A lysine on one of the target's helices stood in the middle of the site, with arginines close by on the same helix and an acidic loop leading into it. The target was a putative NAD(P)H nitroreductase from Acetobacteraceae, and the binder was a 63-residue minibinder. Every structure and binding effect described here was computed, and none was measured.

Target sequence: MMNTLDALLSRASASVLQDPAPEGEALRQILETGLRAPDHGHLRPWQFILIRGEARARWAEAVVAATLARDPETPPGLLQKRRTRINGVPLIVALGVRVKAGKIPEVEQLLSAGAAAMNMLNAAHALGFGGIWVTGANAYDPALVTALGLAPEDRLAGFLYLGTPAEPRPTPRRPALDEHLSEWTGVPAPA

Starting binder sequence: MPVFDPALYFGDPEKALDSLLWNLEKARRRGDEEAVRELEELIREFEEEYGSEYRKEYERYFR

Predicted structure:
Amino acid sequence: MMNTLDALLSRASASVLQDPAPEGEALRQILETGLRAPDHGHLRPWQFILIRGEARARWAEAVVAATLARDPETPPGLLQKRRTRINGVPLIVALGVRVKAGKIPEVEQLLSAGAAAMNMLNAAHALGFGGIWVTGANAYDPALVTALGLAPEDRLAGFLYLGTPAEPRPTPRRPALDEHLSEWTGVPAPA
Amino acid sequence: MPVFDPALYFGDPEKALDSLLWNLEKARRRGDEEAVRELEELIREFEEEYGSEYRKEYERYFR
């Protein structure tokens, strides 16, 4: 069984995915790790929405309609390519955020959904699956937010595409830690 | 949050190049020369890493 640090340090995004999708107990475990995300105020704002099987065709048509509404000149060939892509994803998880009004800023609720997404990607990897977290115009489109059953004020943190990676994924090369690290030692003394 | 995407900056290469090429066509149609230059540079960076097969695949949907 993969050690936690090994899983966290070896995961890479996998955009070319094939069957099988996570199902049954594996899928339940993946989703449950999302519920462990830090959540300021214990708001539980996450709404994981599964799109799979034949529902992918209906989702693809919603995406095409939204794409045309945003950009009526989108070529028919590109729309067909998007249908093909969506129908080829073994499992789509829309990352809904049921935004709660109050003292906890919306950005923190979105950060919690991001933490949930990262947990689920790591869990999928540890279980032998792979995936990618995507966003783009579809994650910001109000028509798609409401098509997923969310309120107009809710948000999407994007989508997870999950399945079996079509090719082995090597351990990714990391950025140099020193380029992204500093130590704060206090405020410089006044001159 | 995410302002720039082409598929999480080449993490999904097929979707990335699809987006870049269509955005380039739109920028050319509207005469936005700065956007054209920026998109052409991103496409050059993409093709340096991934070669020309994704462009060929994109173009098949328009022939």

In the starting model, that lysine, the target's Lys81, formed salt bridges with Glu14 and Asp18 of the binder's first helix. Further along the binder helix, Trp22, Lys26 and Arg29 met the target's acidic loop. The binder's third helix supplied Tyr58, Tyr61 and Phe62, which lay against the target between Pro75 and Lys81, while binder Asp12 paired with target Arg85. Each design was made from the best one so far, the incumbent, and compared with it.

## Design 1: M1L

M1L likely made the binder neither tighter nor looser than the starting design. Neither methionine nor leucine at the binder's N-terminus kept a steady contact with the target. The modelled pose shifted, but the exchange of hydrophobic side chains brought no evident benefit and was not kept.

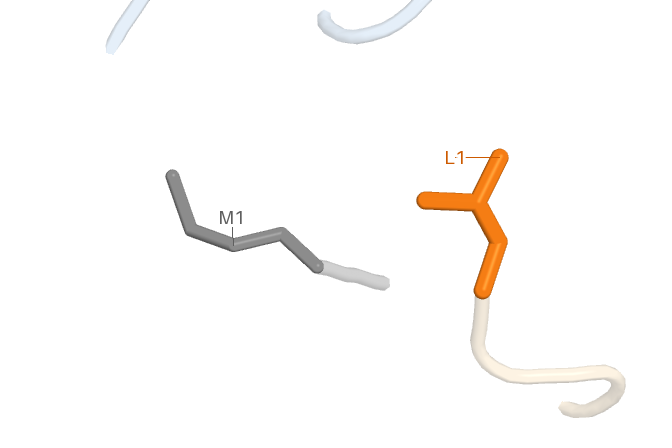
M1L, with the old binder laid onto the new pose, the old side chain in gray and the new in orange; target residues, blue in these close-ups, are too distant to appear. Only one of the repeated predictions is pictured each time, with dashes for its possible hydrogen bonds; the text counts only contacts that most of the models share.

## Design 2: A16Y

A16Y probably left the binder holding the target more tightly, and this design became the incumbent. Position 16, in the binder's first helix, had no steady target contact as alanine or as tyrosine, so the contacts did not explain the gain. The larger ring may have acted within the binder itself.

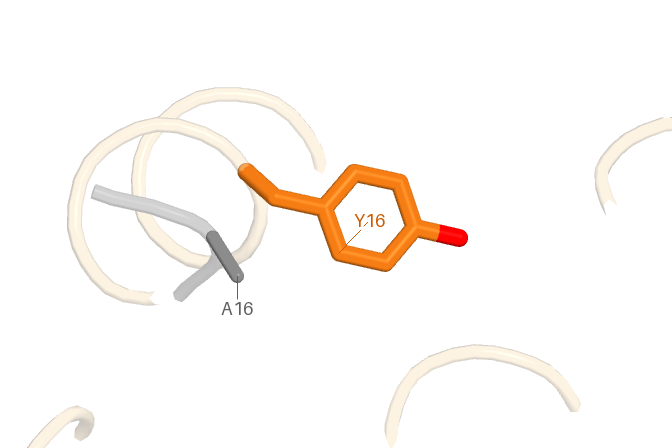
A16Y, with no target residue near enough to be drawn.

## Design 3: E57R

The E57R mutant was predicted to bind far less avidly than the incumbent and was dropped. Glu57, in the binder's third helix, had only grazed the target's Lys81, and the mutant could not be placed on the target with confidence. Reversing the charge put a cation beside that lysine, so repulsion was a plausible cause.

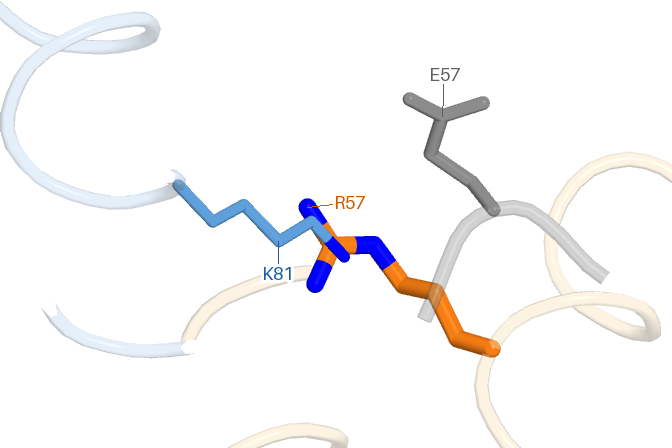
E57R, laid onto the earlier design's pose, beside target Lys81.

## Design 4: W22R and E57I

With W22R and E57I together, the binder was expected to grip the target far worse, and neither was kept. The binder's Trp22 had hydrogen-bonded to target Asp71 and rested against Glu73, Thr74, Pro75 and Leu78. No reliable pose emerged for the variant. It lacked both that broad ring and the acid near target Lys81, and the loss could not be assigned to either substitution alone.

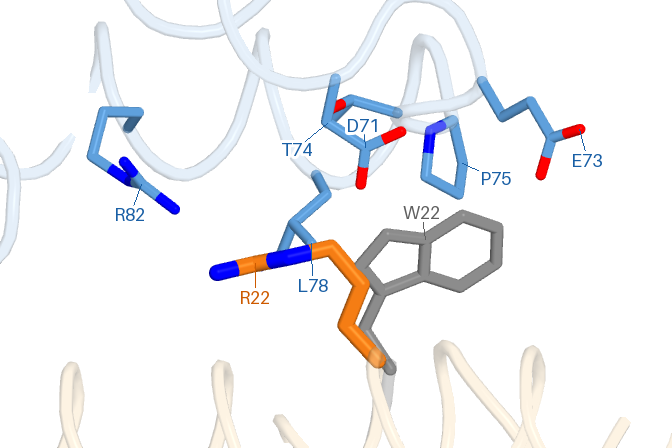
W22R, laid onto the earlier design's pose, with target Asp71, Glu73, Thr74, Pro75, Leu78 and Arg82.

## Design 5: W22V

The W22V variant bound the target less strongly than the incumbent in the prediction and was set aside. Here the binder's tryptophan was replaced on its own, and the placement was again uncertain. An indole offers a wide, flat surface and a hydrogen-bond donor together. Valine is hydrophobic too, but it cannot donate that bond to target Asp71 and was probably too small to cover the loop.

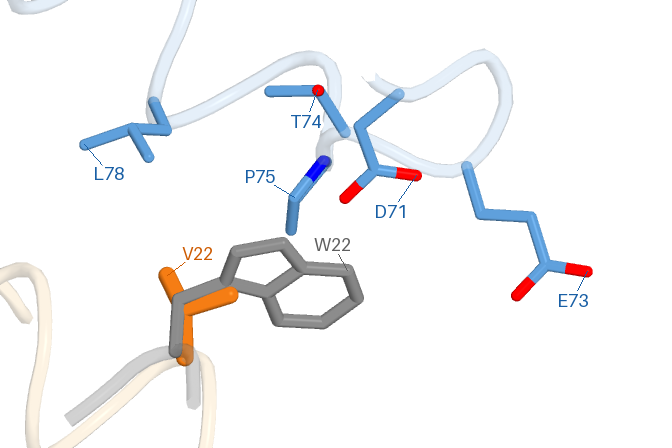
W22V, with target Asp71, Glu73, Thr74, Pro75 and Leu78.

## Design 6: D12I and Y61H

D12I with Y61H likely made a looser binder, and the incumbent stayed. The binder's loop residue Asp12 had formed a salt bridge with target Arg85, while its Tyr61 had lain against target Gly77 and Lys81. The variant gave no dependable pose. Isoleucine cannot pair with an arginine, and histidine offers a smaller, more polar ring than tyrosine, so either or both could have been responsible.

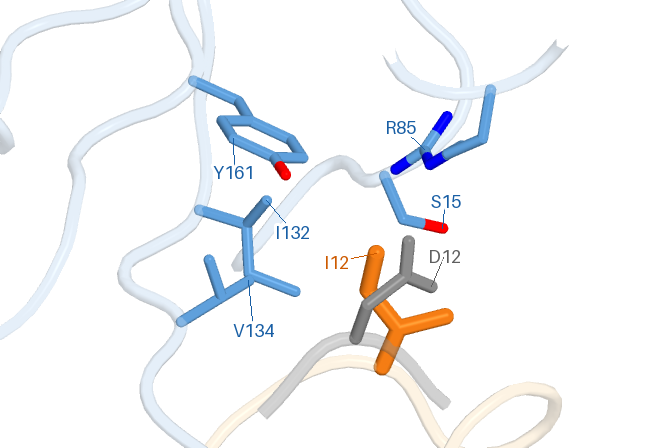
D12I, with target Ser15, Arg85, Ile132, Val134 and Tyr161.

## Design 7: K15E

K15E probably tightened binding, and it joined A16Y in a new incumbent. Lys15, in the binder's first helix, had only brushed the target's Arg82, Thr135 and Asn138. Glutamate settled against Arg82, and the binder's neighbouring Glu14 gained packing and a salt bridge with target Arg85. Although Glu15 formed no salt bridge itself, replacing a positive charge with a negative one seemed to suit this basic face of the target.

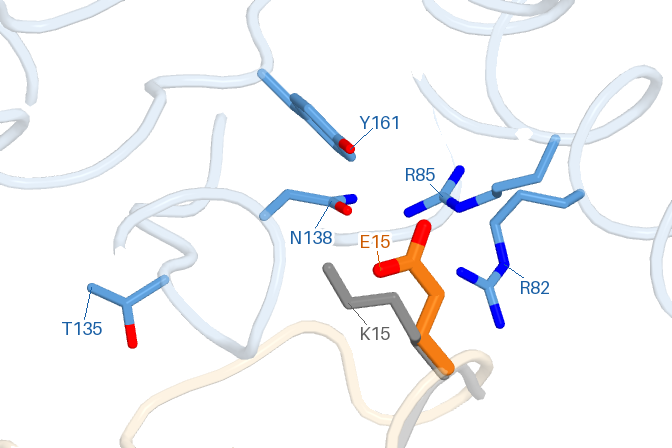
K15E, with target Arg82, Arg85, Thr135, Asn138 and Tyr161.

## Design 8: E14V

The E14V mutant was expected to bind much less avidly than the incumbent and was discarded. The binder's Glu14 had made salt bridges to target Lys81 and Arg85 and also packed on the arginine. Valine, short and uncharged, kept no steady contact, and the binder adopted a different pose. The glutamate had apparently helped fix the binder's position on the target helix.

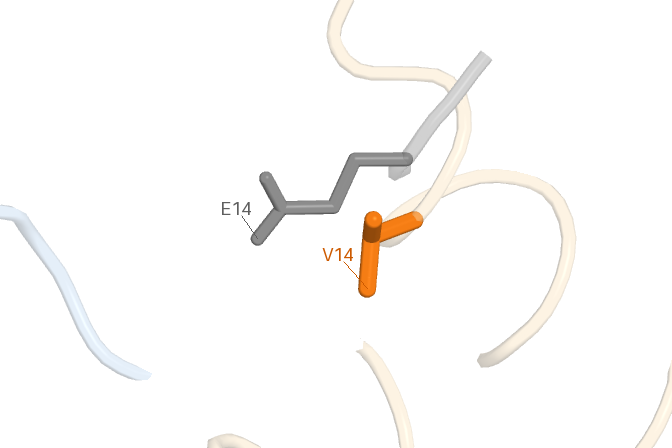
E14V, with the old binder laid onto the new pose and no target residue in range.

## Design 9: P6Q

With P6Q, the modelled binder gripped the target about the same, so the incumbent was retained. Pro6, in the binder's N-terminal loop, had lightly touched target Gly136 and Ala137, whereas glutamine had no lasting contact. The binder's Phe10 also lost its packing on target Trp133 and a backbone hydrogen bond to Thr135. The unchanged outcome suggested that those contacts contributed little.

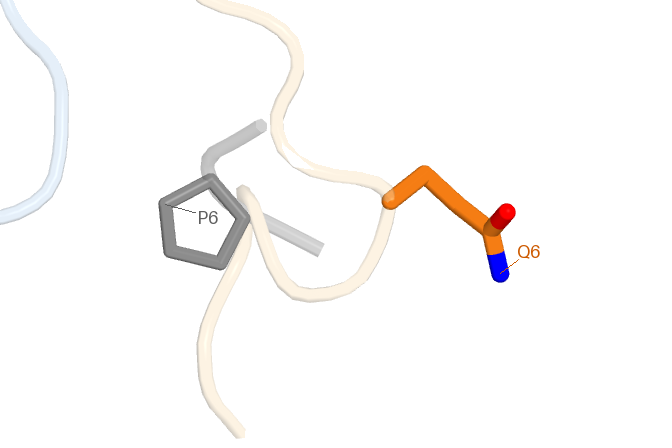
P6Q, with the old binder laid onto the new pose and no target residue close enough to show.

## Design 10: P6Y

The P6Y variant was computed to bind about as strongly as the incumbent and was not adopted. Tyrosine found no steady partner where proline had skimmed the target, and new packing between binder Tyr61 and target Gln80 brought no clear gain. Position 6 thus appeared to tolerate rigid, polar and aromatic residues alike.

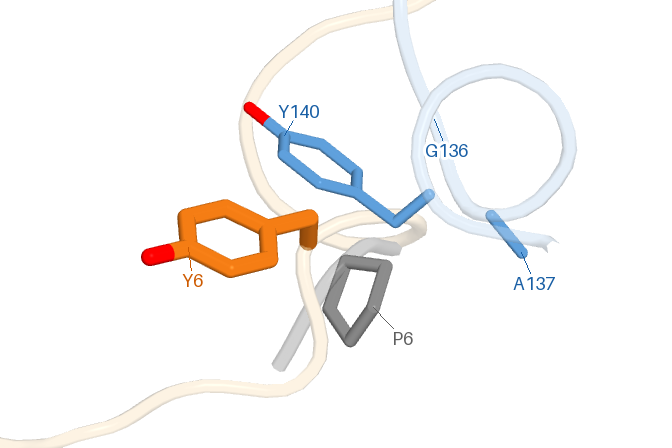
P6Y, with target Gly136, Ala137 and Tyr140.

## Design 11: E14Q

E14Q likely made the binder looser than the incumbent, which stayed in place. Glutamine packed on target Lys81 but could not reproduce the salt bridges to Lys81 and Arg85, and the binder's Asp12 lost its packing on target Val134. Because glutamine has nearly the shape of glutamate, the result pointed to the charge itself. The predicted loss was milder than with valine, perhaps because a long polar side chain preserved some contact.

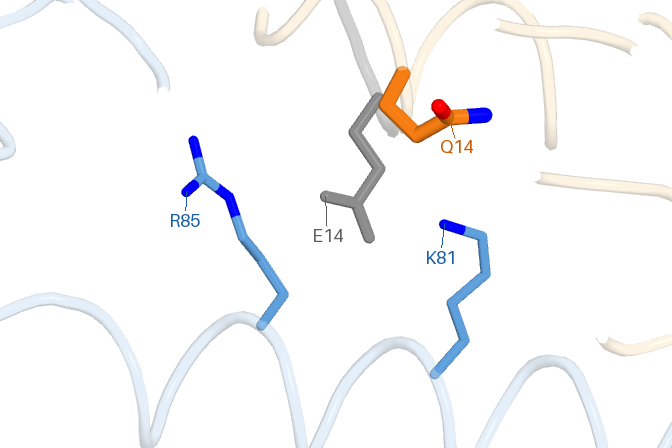
E14Q, with target Lys81 and Arg85.

## Design 12: P2V

P2V probably left the binder holding the target about as tightly as before, and it was not carried forward. Neither proline nor valine engaged the target steadily from this spot near the start of the binder chain, so there was presumably little to gain or lose.

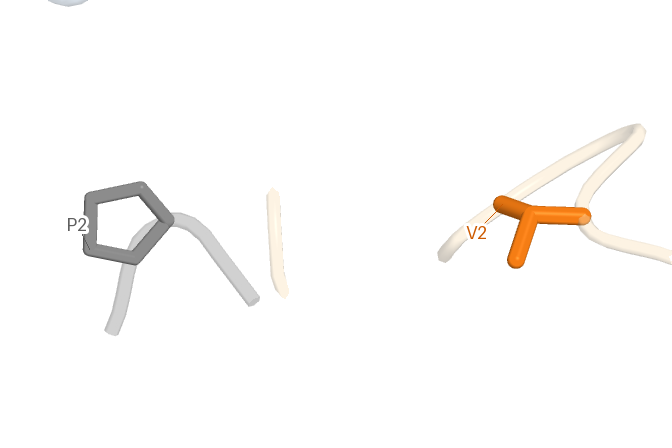
P2V, with the old binder laid onto the new pose and no target residue nearby.

## Design 13: M1F

The M1F mutant was predicted to bind much as the incumbent did, and methionine was retained. Phenylalanine packed on the target's Tyr140, where methionine had had no steady contact. Aromatic rings often pair well, but a contact from a potentially mobile chain end may have been worth little.

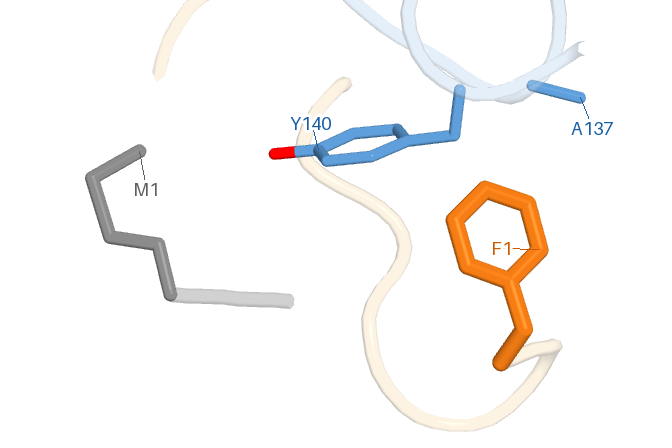
M1F, with the old binder laid onto the new pose, near target Ala137 and Tyr140.

## Design 14: D18M

With D18M, the binder's predicted grip was far worse, and the substitution was rejected. Asp18, in the binder's first helix, had packed on target Leu78 and Lys81 and formed a salt bridge with the lysine. Methionine kept the packing but lost the bridge. The binder's Glu14 also lost its bridge to Lys81 and its packing on Arg85, and binder Asp12 came away from target Val134. The aspartate seemed to support a wider network that hydrophobic contact could not sustain.

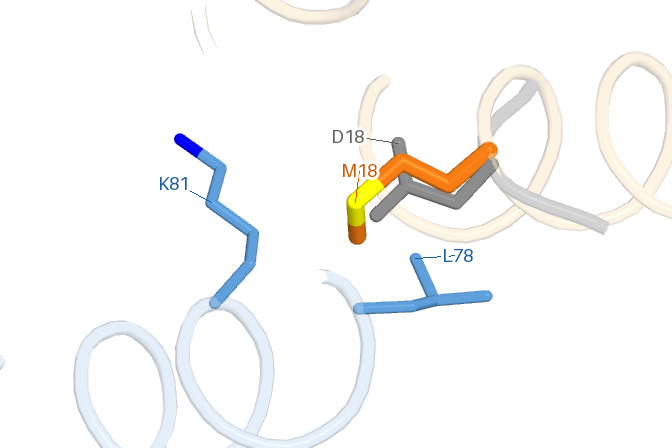
D18M, with target Leu78 and Lys81.

## Design 15: K26N

The K26N variant bound far less strongly than the incumbent in the model and went no further. Lys26, in the binder's first helix, had formed a salt bridge with target Asp71, and with asparagine the pose became uncertain. The shorter, neutral side chain probably lacked both the reach and the charge to hold the acidic loop.

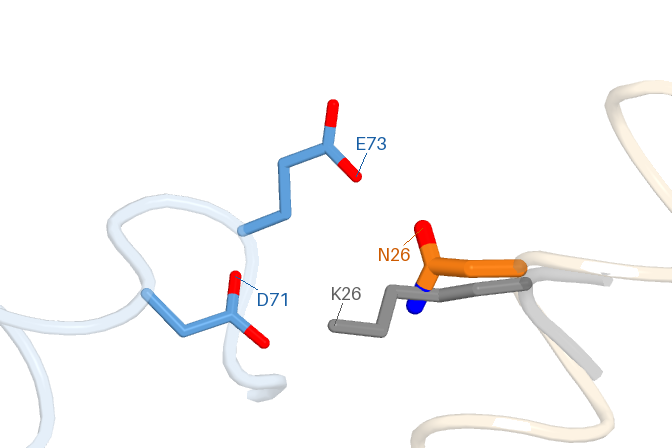
K26N, laid onto the earlier design's pose, with target Asp71 and Glu73.

## Design 16: F10Q and F62M

F10Q with F62M likely made a tighter binder, and both passed into the new incumbent. The binder's Phe10 had packed on target Trp133 and made backbone hydrogen bonding with Thr135, whereas glutamine only skimmed Val134 through Ala137. In the binder's third helix, Met62 kept phenylalanine's contact with target Pro75 but not with Leu78.

Meanwhile, binder Tyr9 gained a backbone-to-backbone hydrogen bond with target Gly136, and binder Tyr61 packed on target Gln80. The loop may have found a better seat, but neither substitution was tried alone, so neither could be credited.

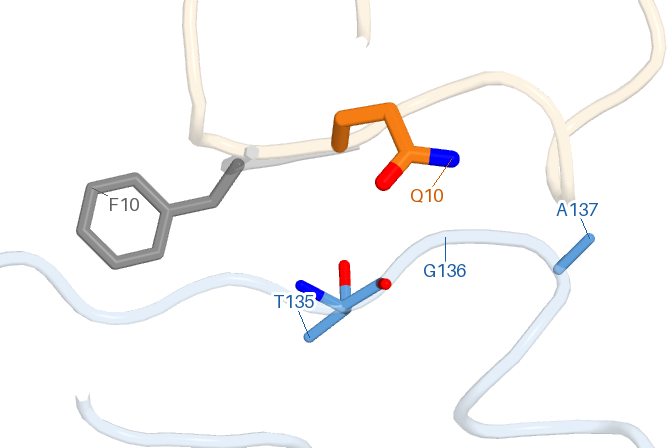
F10Q, with the old binder laid onto the new pose, beside target Thr135, Gly136 and Ala137.

## Design 17: S19A

S19A probably left binding about as tight as it had been, and the incumbent stood. Neither residue at this position in the binder's first helix touched the target steadily. Alanine generally favours helices more than serine does, but no advantage showed here.

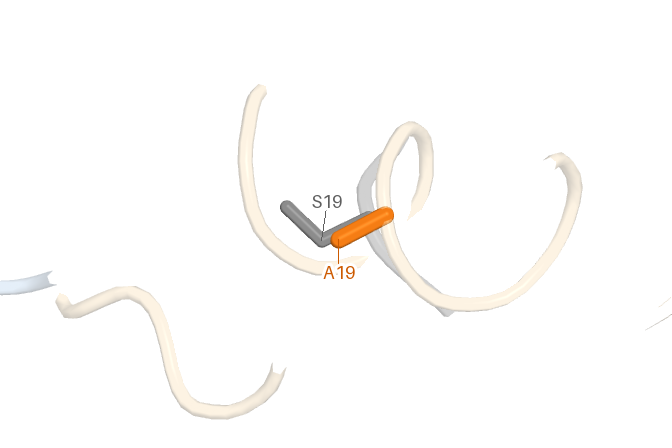
S19A, with no target residue close enough to be drawn.

## What the predictions favoured

The best design was design 16, carrying F10Q, K15E, A16Y and F62M. It was predicted to bind far better than the starting design, and its interface was modelled with confidence.

Final binder sequence: MPVFDPALYQGDPEEYLDSLLWNLEKARRRGDEEAVRELEELIREFEEEYGSEYRKEYERYMR

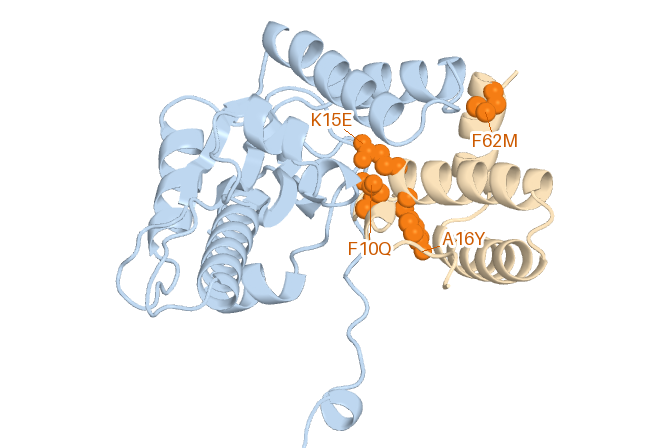
The final complex, with the target in pale blue, the binder in pale orange and the side chains that differ from the start as orange spheres.

The predictions favoured a binder whose charges complemented each part of the site. Facing the target's Lys81, Arg82 and Arg85, they preferred acids at binder positions 14, 15 and 18. Asp12 and Glu57 fitted the same pattern, though Asp12 was never changed alone. At the target's acidic loop, they favoured a long cation at binder position 26 to reach Asp71, and tryptophan at 22 to combine a hydrogen bond with broad packing.

The binder's Tyr58, Tyr61 and Met62 supplied further packing on target Pro75, Leu78, Gln80 and Lys81, and its Tyr9 backbone bonded to target Gly136, although their separate contributions were not established. Tyr16 was favoured without a steady target contact, while binder positions 1, 2, 6 and 19 tolerated the substitutions tried. The changes to avoid, according to the predictions, were neutralising binder position 14, 18 or 26, shrinking Trp22, and placing positive charge against the target's basic helix.